# Reading a nanobody interface on a DUF3293 protein

A helix-borne histidine is the landmark of this site on a DUF3293 domain-containing protein from Verrucomicrobiota: both CDR2 and CDR3 of the starting nanobody reach it.

Target: MDDAELKLFASTVFLGEPLPANWPASFVIINAWETTGETWPLERNQAADEALRQALERVGLRHHRVTGASPDLVHQEPSWAVDMSKESADELADHFLQVAFFAVEQGTLFVVPTGLPEAAVPLGPWSDRLR

Starting nanobody: QVQLVESGGGLVQAGGSLRLACIASGRDFSKYTMAWFRQAPGKEREFVAAIVSWKNLTYYGESVKGRFTISRDNAKNTVYLQMNRLKPEDTAVYFCAAGSPVIIDLDDPDEYDFWGQGTQVTVSS

This is the structural model for those sequences.
Amino acid sequence: MDDAELKLFASTVFLGEPLPANWPASFVIINAWETTGETWPLERNQAADEALRQALERVGLRHHRVTGASPDLVHQEPSWAVDMSKESADELADHFLQVAFFAVEQGTLFVVPTGLPEAAVPLGPWSDRLR
Amino acid sequence: QVQLVESGGGLVQAGGSLRLACIASGRDFSKYTMAWFRQAPGKEREFVAAIVSWKNLTYYGESVKGRFTISRDNAKNTVYLQMNRLKPEDTAVYFCAAGSPVIIDLDDPDEYDFWGQGTQVTVSS
Repeated sequence: MDDAELKLFASTVFLGEPLPANWPASFVIINAWETTGETWPLERNQAADEALRQALERVGLRHHRVTGASPDLVHQEPSWAVDMSKESADELADHFLQVAFFAVEQGTLFVVPTGLPEAAVPLGPWSDRLR
Repeated sequence: QVQLVESGGGLVQAGGSLRLACIASGRDFSKYTMAWFRQAPGKEREFVAAIVSWKNLTYYGESVKGRFTISRDNAKNTVYLQMNRLKPEDTAVYFCAAGSPVIIDLDDPDEYDFWGQGTQVTVSS
């Protein structure tokens, strides 16, 4: 993941309904939307998002809708908050062609490069990114 | 040279079982979606089963669900189809296919880039 990609992820804000009150303190945020640097038709993006949701249901992973967005809210990508470890999420992100994903650990947001979960970069309080 | 080669087809009586194998060569398919399709004479190619790379999740066509089991052995670059309680309606040429790791329309033949030559399965009454 290069510096320009990191800056895009580092600026992300999150939209949607609040997470349930009993949600885990450690979780990940993953999407299946078009990989960084590509543009897909809307129908392909929607099918990939649905495939991700179905995969999470099949393995019994708790998930909740969240949408990642640019700070001006113009670019938005439907995503999922998922009760899983970043090591397990690494395999899933790779499967869905994502160059990075997010982790929240004890209230701190991280960007996690796919393939290098030990290289996660802290982005500050998760609560500061909610809109 | 990429090849998918099916084996294990043959003649079996209704209620019997067969196990198909598809051996891949020329490329490692462990991260690919692998599938079985079948085609009876005069009919369109029908989705039978698929197995994806993540968690080896399996998917089945309605007509075979509960009777057929797809599995894979990545060390041997091989995918299997265990077919139990066979019916005359299962008579067809069975094809192995490989496609993109992304899970989108698994039952669409156009999603698959590599195909085997097929193996005949005939189920007699």

That histidine is target H95, with a hydrophobic patch (A55, V59, L61, L92) and the charged R44, R58 and D94 sharing the site. Numbering runs sequentially along each chain, without an antibody scheme. Every structure and effect on binding here is a computational judgment, not a measurement. Substitutions are always in the nanobody, and each round builds on the best design so far, the template.

## Round 1: W54P/V102I

Binder W54 lies across target A55, V59, L61, E91, L92 and H95, while V102 touches target L97. The variant's predicted interaction loses strength against the template, which stays. No reliable pose emerges. Proline probably cannot cover the tryptophan's patch, though V102I may contribute.

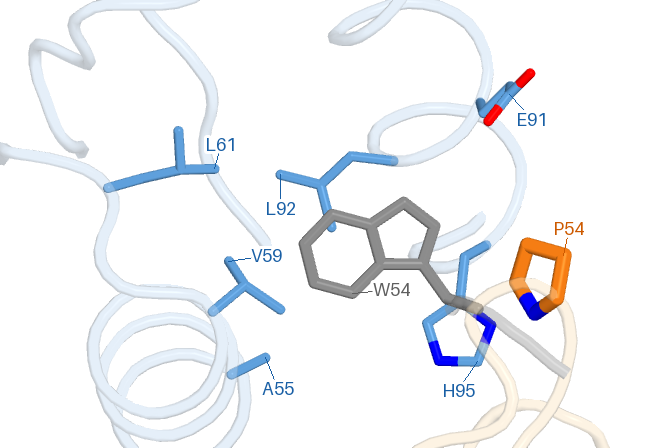
W54P overlaid on the template pose, with the old side chain gray, the new one orange and target A55, V59, L61, E91, L92 and H95 blue. The close-ups each come from a single predicted structure, whose polar contacts are dashed; a bond that most other predictions lack is treated as absent in the text.

## Round 2: T58D/Y59R

Binder T58 makes a backbone hydrogen bond to target R58, which binder Y59 only grazes. With both substitutions, the binder is predicted to grip more loosely, so the template stands. The binding mode is uncertain, but an arginine at 59 could be repelled by the target's arginine.

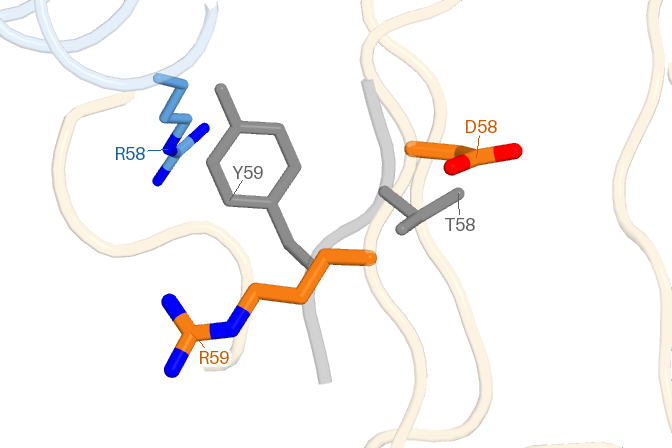
T58D/Y59R beside target R58.

## Round 3: W54F/L57S

Binder W54 covers the hydrophobic patch, and L57 adjoins it on target A55, R58 and V59. W54F/L57S is expected to weaken binding and is dropped. The variant has no well-defined placement. Both side chains shrink, which likely leaves nonpolar surface uncovered.

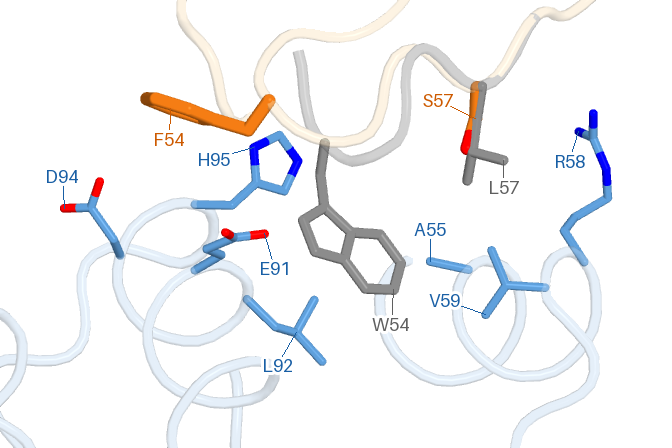
W54F/L57S overlaid on the template pose, near target A55, R58, V59, L92 and H95.

## Round 4: S53R/D105F

Binder S53 hydrogen-bonds to target H95, while D105 has no consistent partner. The modelled interaction gains a great deal of strength, and this variant becomes the template.

R53 forms a salt bridge with target D94, which loses its bridge to binder K31, and F105 rests on target A47. Elsewhere, binder I104 picks up target W40, and binder E111 pairs with target R44. The arginine's reach and the added nonpolar surface may together seat the loops better, but their shares cannot be separated.

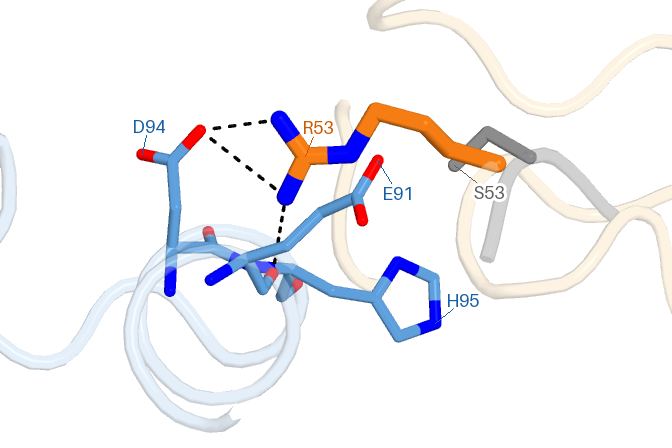
S53R with target E91, D94 and H95.

## Round 5: T58Q/I104W

Binder T58 holds its backbone bond to target R58, and I104 nestles among target W40, R44, A47 and A48. Once these substitutions are made, the computed grip is far looser, and neither is kept. No dependable pose results. Tryptophan is plausibly too bulky for the isoleucine's niche against the helix.

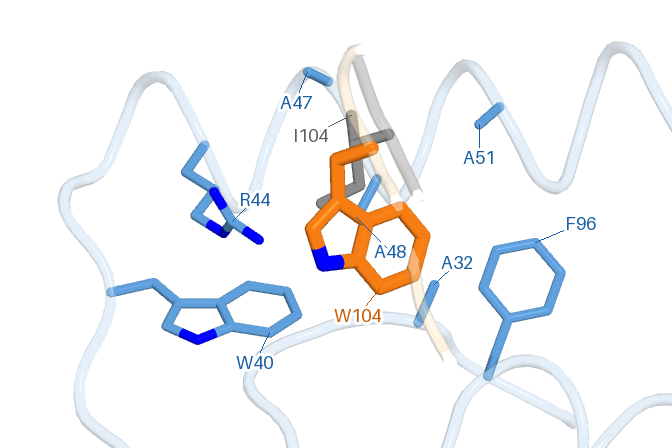
I104W overlaid on the template pose, near target W40, R44, A47 and A48.

## Round 6: L57Q/F105K

Binder L57 leans on target A55 and R58, and F105 on target A47. The pair is expected to weaken binding sharply, leaving the template unchanged. New contacts cannot be assigned. Both substitutions put polar groups where nonpolar side chains met alanines, which presumably makes burial costly.

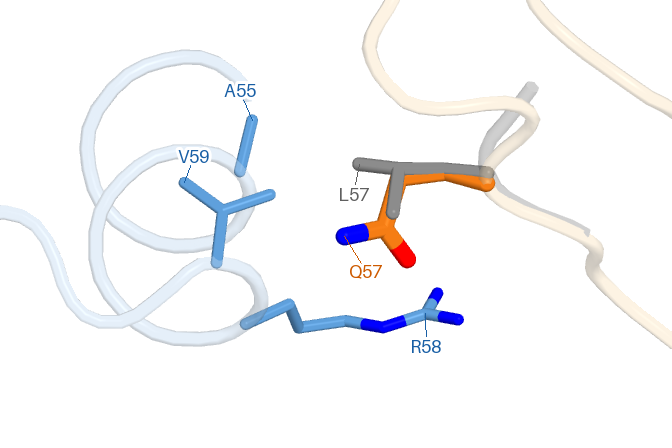
L57Q overlaid on the template pose, near target A55, R58 and V59.

## Round 7: Y59H/E111P

Binder Y59 brushes target R58, and E111 forms a salt bridge with target R44. The predicted interaction loses much of its strength, so the template holds. The pose is unresolved. Proline removes the charge pair and may distort CDR3, although losing the tyrosine could also matter.

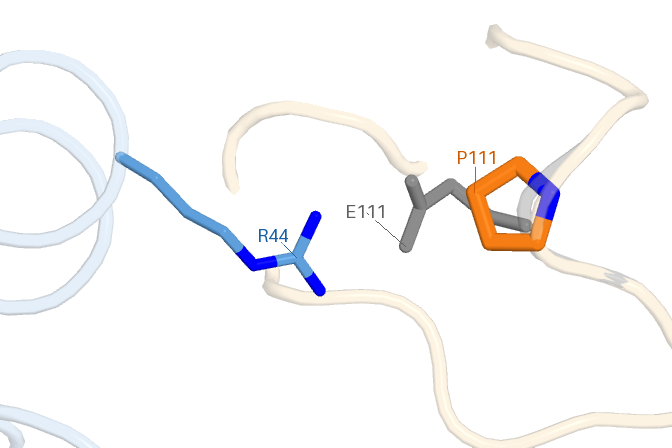
E111P overlaid on the template pose, near target R44.

## Round 8: Y59Q/P101T

Binder Y59 sits at the fringe of target R58, while P101 makes a backbone hydrogen bond to target H95 and touches L97. With these changes, the binder is predicted to hold on far more loosely, and both are discarded. There is no trustworthy pose to inspect. Threonine could keep a backbone bond, so the cost may be the rigidity proline gave the loop.

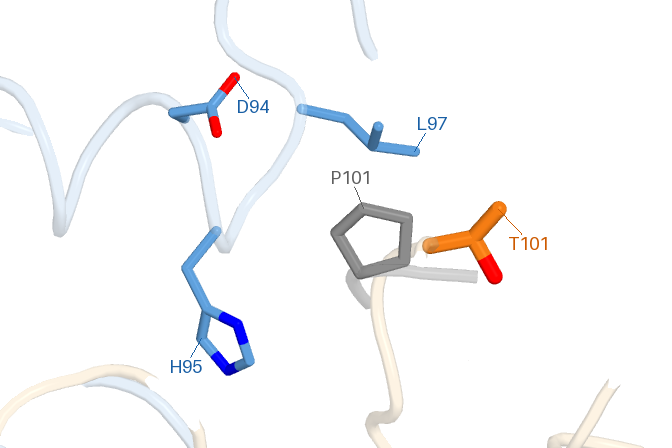
P101T with target D94, H95 and L97.

## Round 9: K31Y/L57F

Binder K31 now lacks a steady partner, and L57 contacts target A55 and R58. K31Y/L57F is expected to weaken binding greatly and is set aside. Its placement is unclear. A rigid ring may fit poorly where branched leucine lay, but an effect of Y31 cannot be excluded.

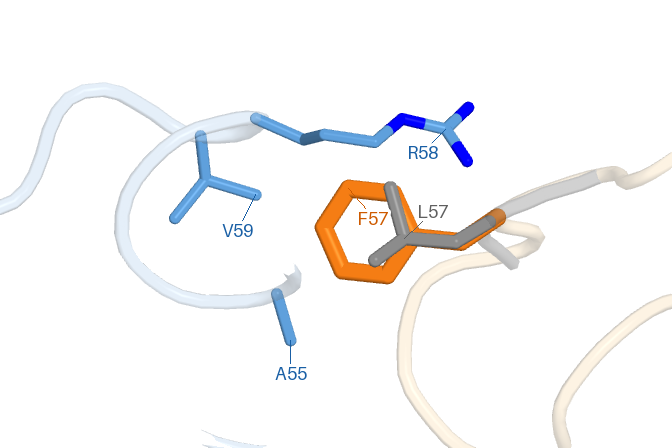
L57F overlaid on the template pose, near target A55, R58 and V59.

## Round 10: T58D/I103V

Binder T58 meets target R58 through a backbone bond, and I103 no longer has a consistent contact. The computed interaction gains strength, making this the new template.

D58 keeps the backbone bond and adds a salt bridge to target R58. V103 stays without a steady contact, and binder I104 loses touch with target W40. The new charge pair is the likeliest benefit. It also casts suspicion on Y59R in round 2, although that template was different.

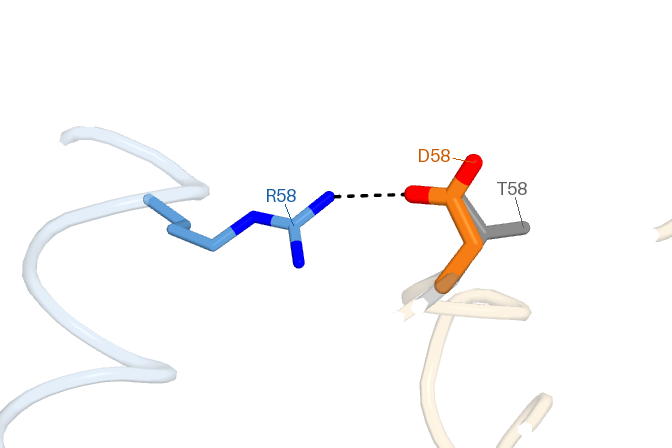
T58D beside target R58.

## Round 11: Y59L/P101E

Binder Y59 skims target R58, and P101 rests against target L97. After both substitutions, the predicted grip is far looser, so the template is retained. No convincing pose appears. Glutamate may loosen the loop while putting charge beside a leucine. Y59's faint contact does not explain why variants changing it keep scoring poorly.

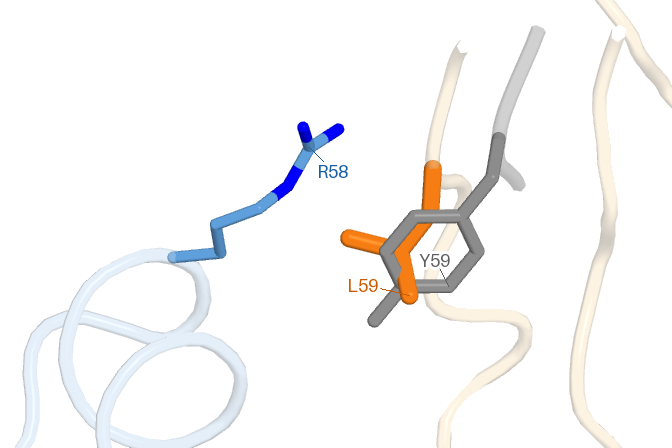
Y59L beside target R58.

## Round 12: D58G/I104V

Binder D58 holds target R58 by backbone bond and salt bridge, while I104 touches target R44, A47 and A48. D58G/I104V is expected to weaken binding severely and is not carried forward. The geometry is uncertain, but glycine forfeits the charge pair and valine probably underfills the niche.

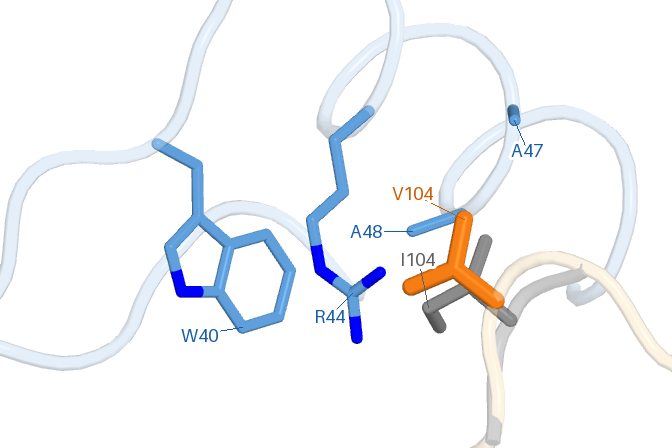
I104V overlaid on the template pose, near target W40, R44, A47 and A48.

## Round 13: V52I/V102L

Binder V52 touches target H95, and V102 touches target L97. The modelled interaction gains strength, and the variant takes over as template.

I52 stays on target H95, while L102 now spans target H95, F96 and L97. Binder I104 also regains target W40. Each substitution adds one carbon, which likely tightens packing around the histidine without changing the chemistry.

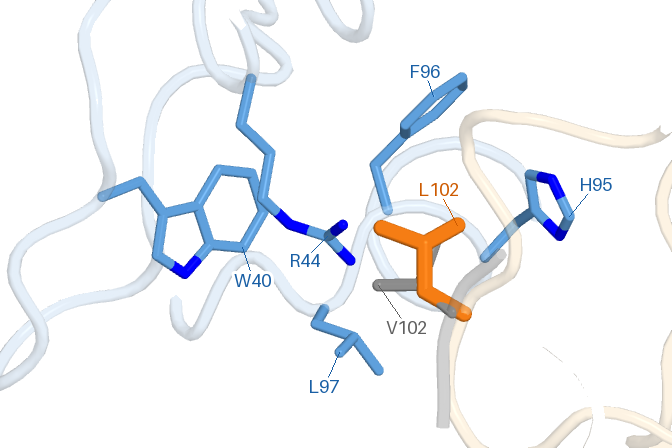
V102L with target W40, R44, H95, F96 and L97.

## Round 14: K55R/L102I

Binder K55 lies against target V59, and L102 against target H95, F96 and L97. With these substitutions, the binder is predicted to grip about as tightly as the template, which remains in place.

R55 only grazes target V59 and M84. I102 keeps target F96 and L97 but trades H95 for W40. Preserving charge at one position and aliphatic bulk at the other seems to make an even exchange.

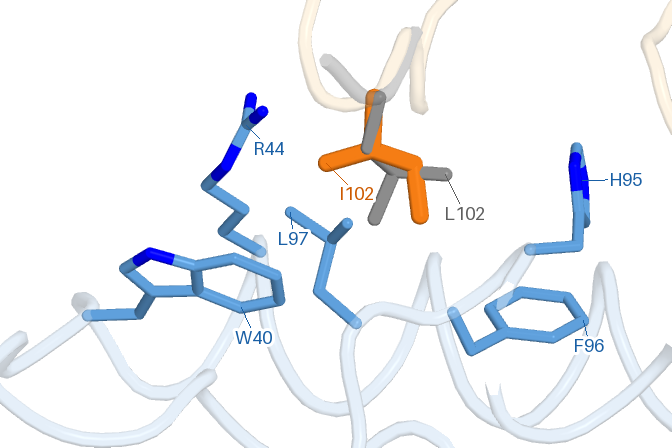
L102I with target W40, R44, H95, F96 and L97.

## Round 15: R53K/W54I

Binder R53 pairs with target D94 and leans on H95, while W54 covers the hydrophobic patch. R53K/W54I is expected to weaken binding heavily and is rejected. No pose can be trusted. Isoleucine probably cannot replace the broad indole, and lysine keeps the charge but lacks arginine's flat, hydrogen-bonding head.

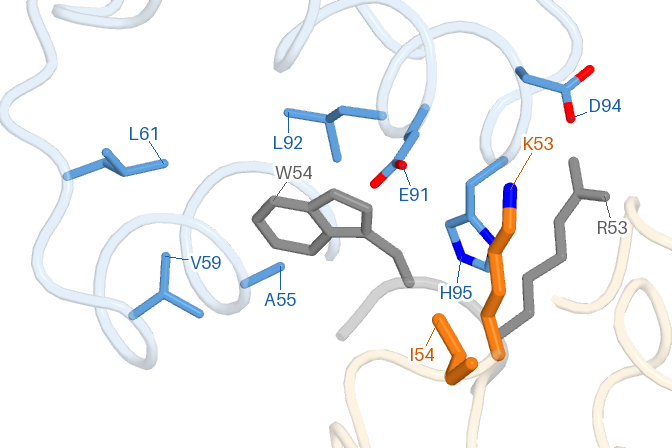
R53K/W54I overlaid on the template pose, near target V59, L61, L92, D94 and H95.

## Round 16: I52G/I104Q

Binder I52 contacts target H95, and I104 sits among target W40, R44, A47 and A48. The predicted interaction loses considerable strength, so the template is kept. The variant finds no clear binding mode. Glycine likely leaves a gap by the histidine, while glutamine brings an amide into a spot suited to hydrocarbon.

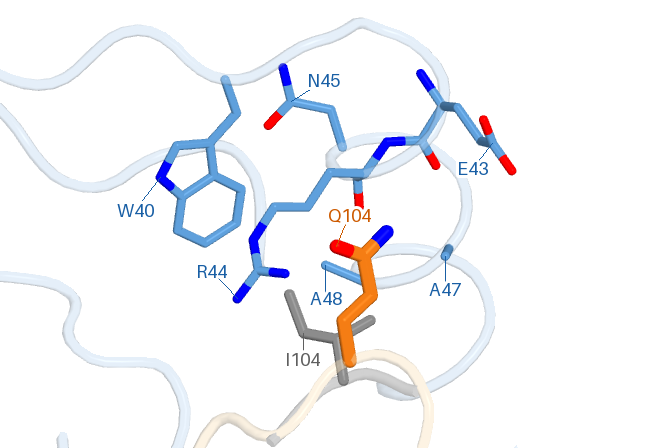
I104Q overlaid on the template pose, near target W40, R44, A47 and A48.

## Round 17: I52V/L102F

Binder I52 and L102 both touch target H95, with L102 extending to target F96 and L97. Once both are replaced, the computed grip is far looser, and the template stays. The new contacts are undetermined. Valine at 52 served in earlier templates, so the main suspect is a phenylalanine too large for position 102.

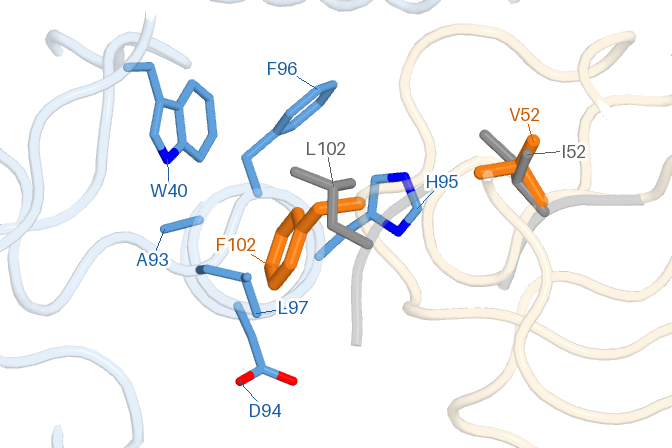
I52V/L102F overlaid on the template pose, near target W40, H95, F96 and L97.

## What this target wants from a binder

The best design is the round 13 variant, carrying V52I/S53R/T58D/V102L/I103V/D105F. It has a confidently modelled interface and is predicted to bind far better than the start.

Final nanobody: QVQLVESGGGLVQAGGSLRLACIASGRDFSKYTMAWFRQAPGKEREFVAAIIRWKNLDYYGESVKGRFTISRDNAKNTVYLQMNRLKPEDTAVYFCAAGSPLVIFLDDPDEYDFWGQGTQVTVSS

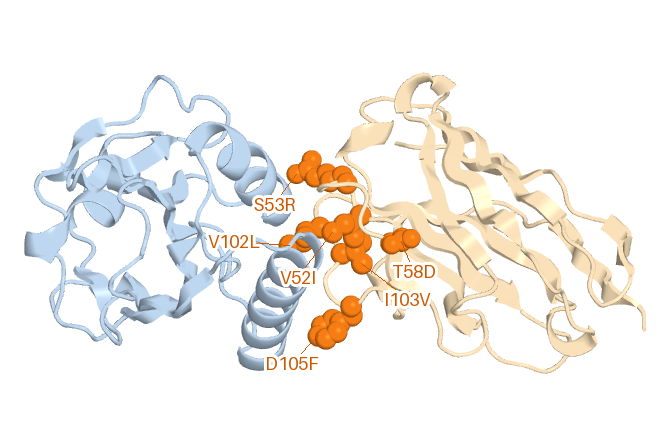
The whole final complex, with the target pale blue, the binder pale orange and side chains that differ from the start as orange spheres.

The predictions favor closely fitted nonpolar side chains. In CDR2, that means tryptophan at 54 over the hydrophobic patch, leucine at 57 beside it and isoleucine at 52 on target H95. In CDR3, they favor proline at 101, leucine or isoleucine at 102 against target F96 and L97, isoleucine at 104 between target W40 and the adjacent helix, and phenylalanine at 105 on target A47.

They also favor complementary charges: binder R53 for target D94, binder D58 for target R58 and binder E111 for target R44.

Because substitutions came in pairs, the preference at any single position is an inference. With that caveat, the predictions argue against shrinking binder W54, placing aromatic rings at 57, 102 or 104, making the nonpolar contacts polar, removing the salt bridges or replacing binder Y59.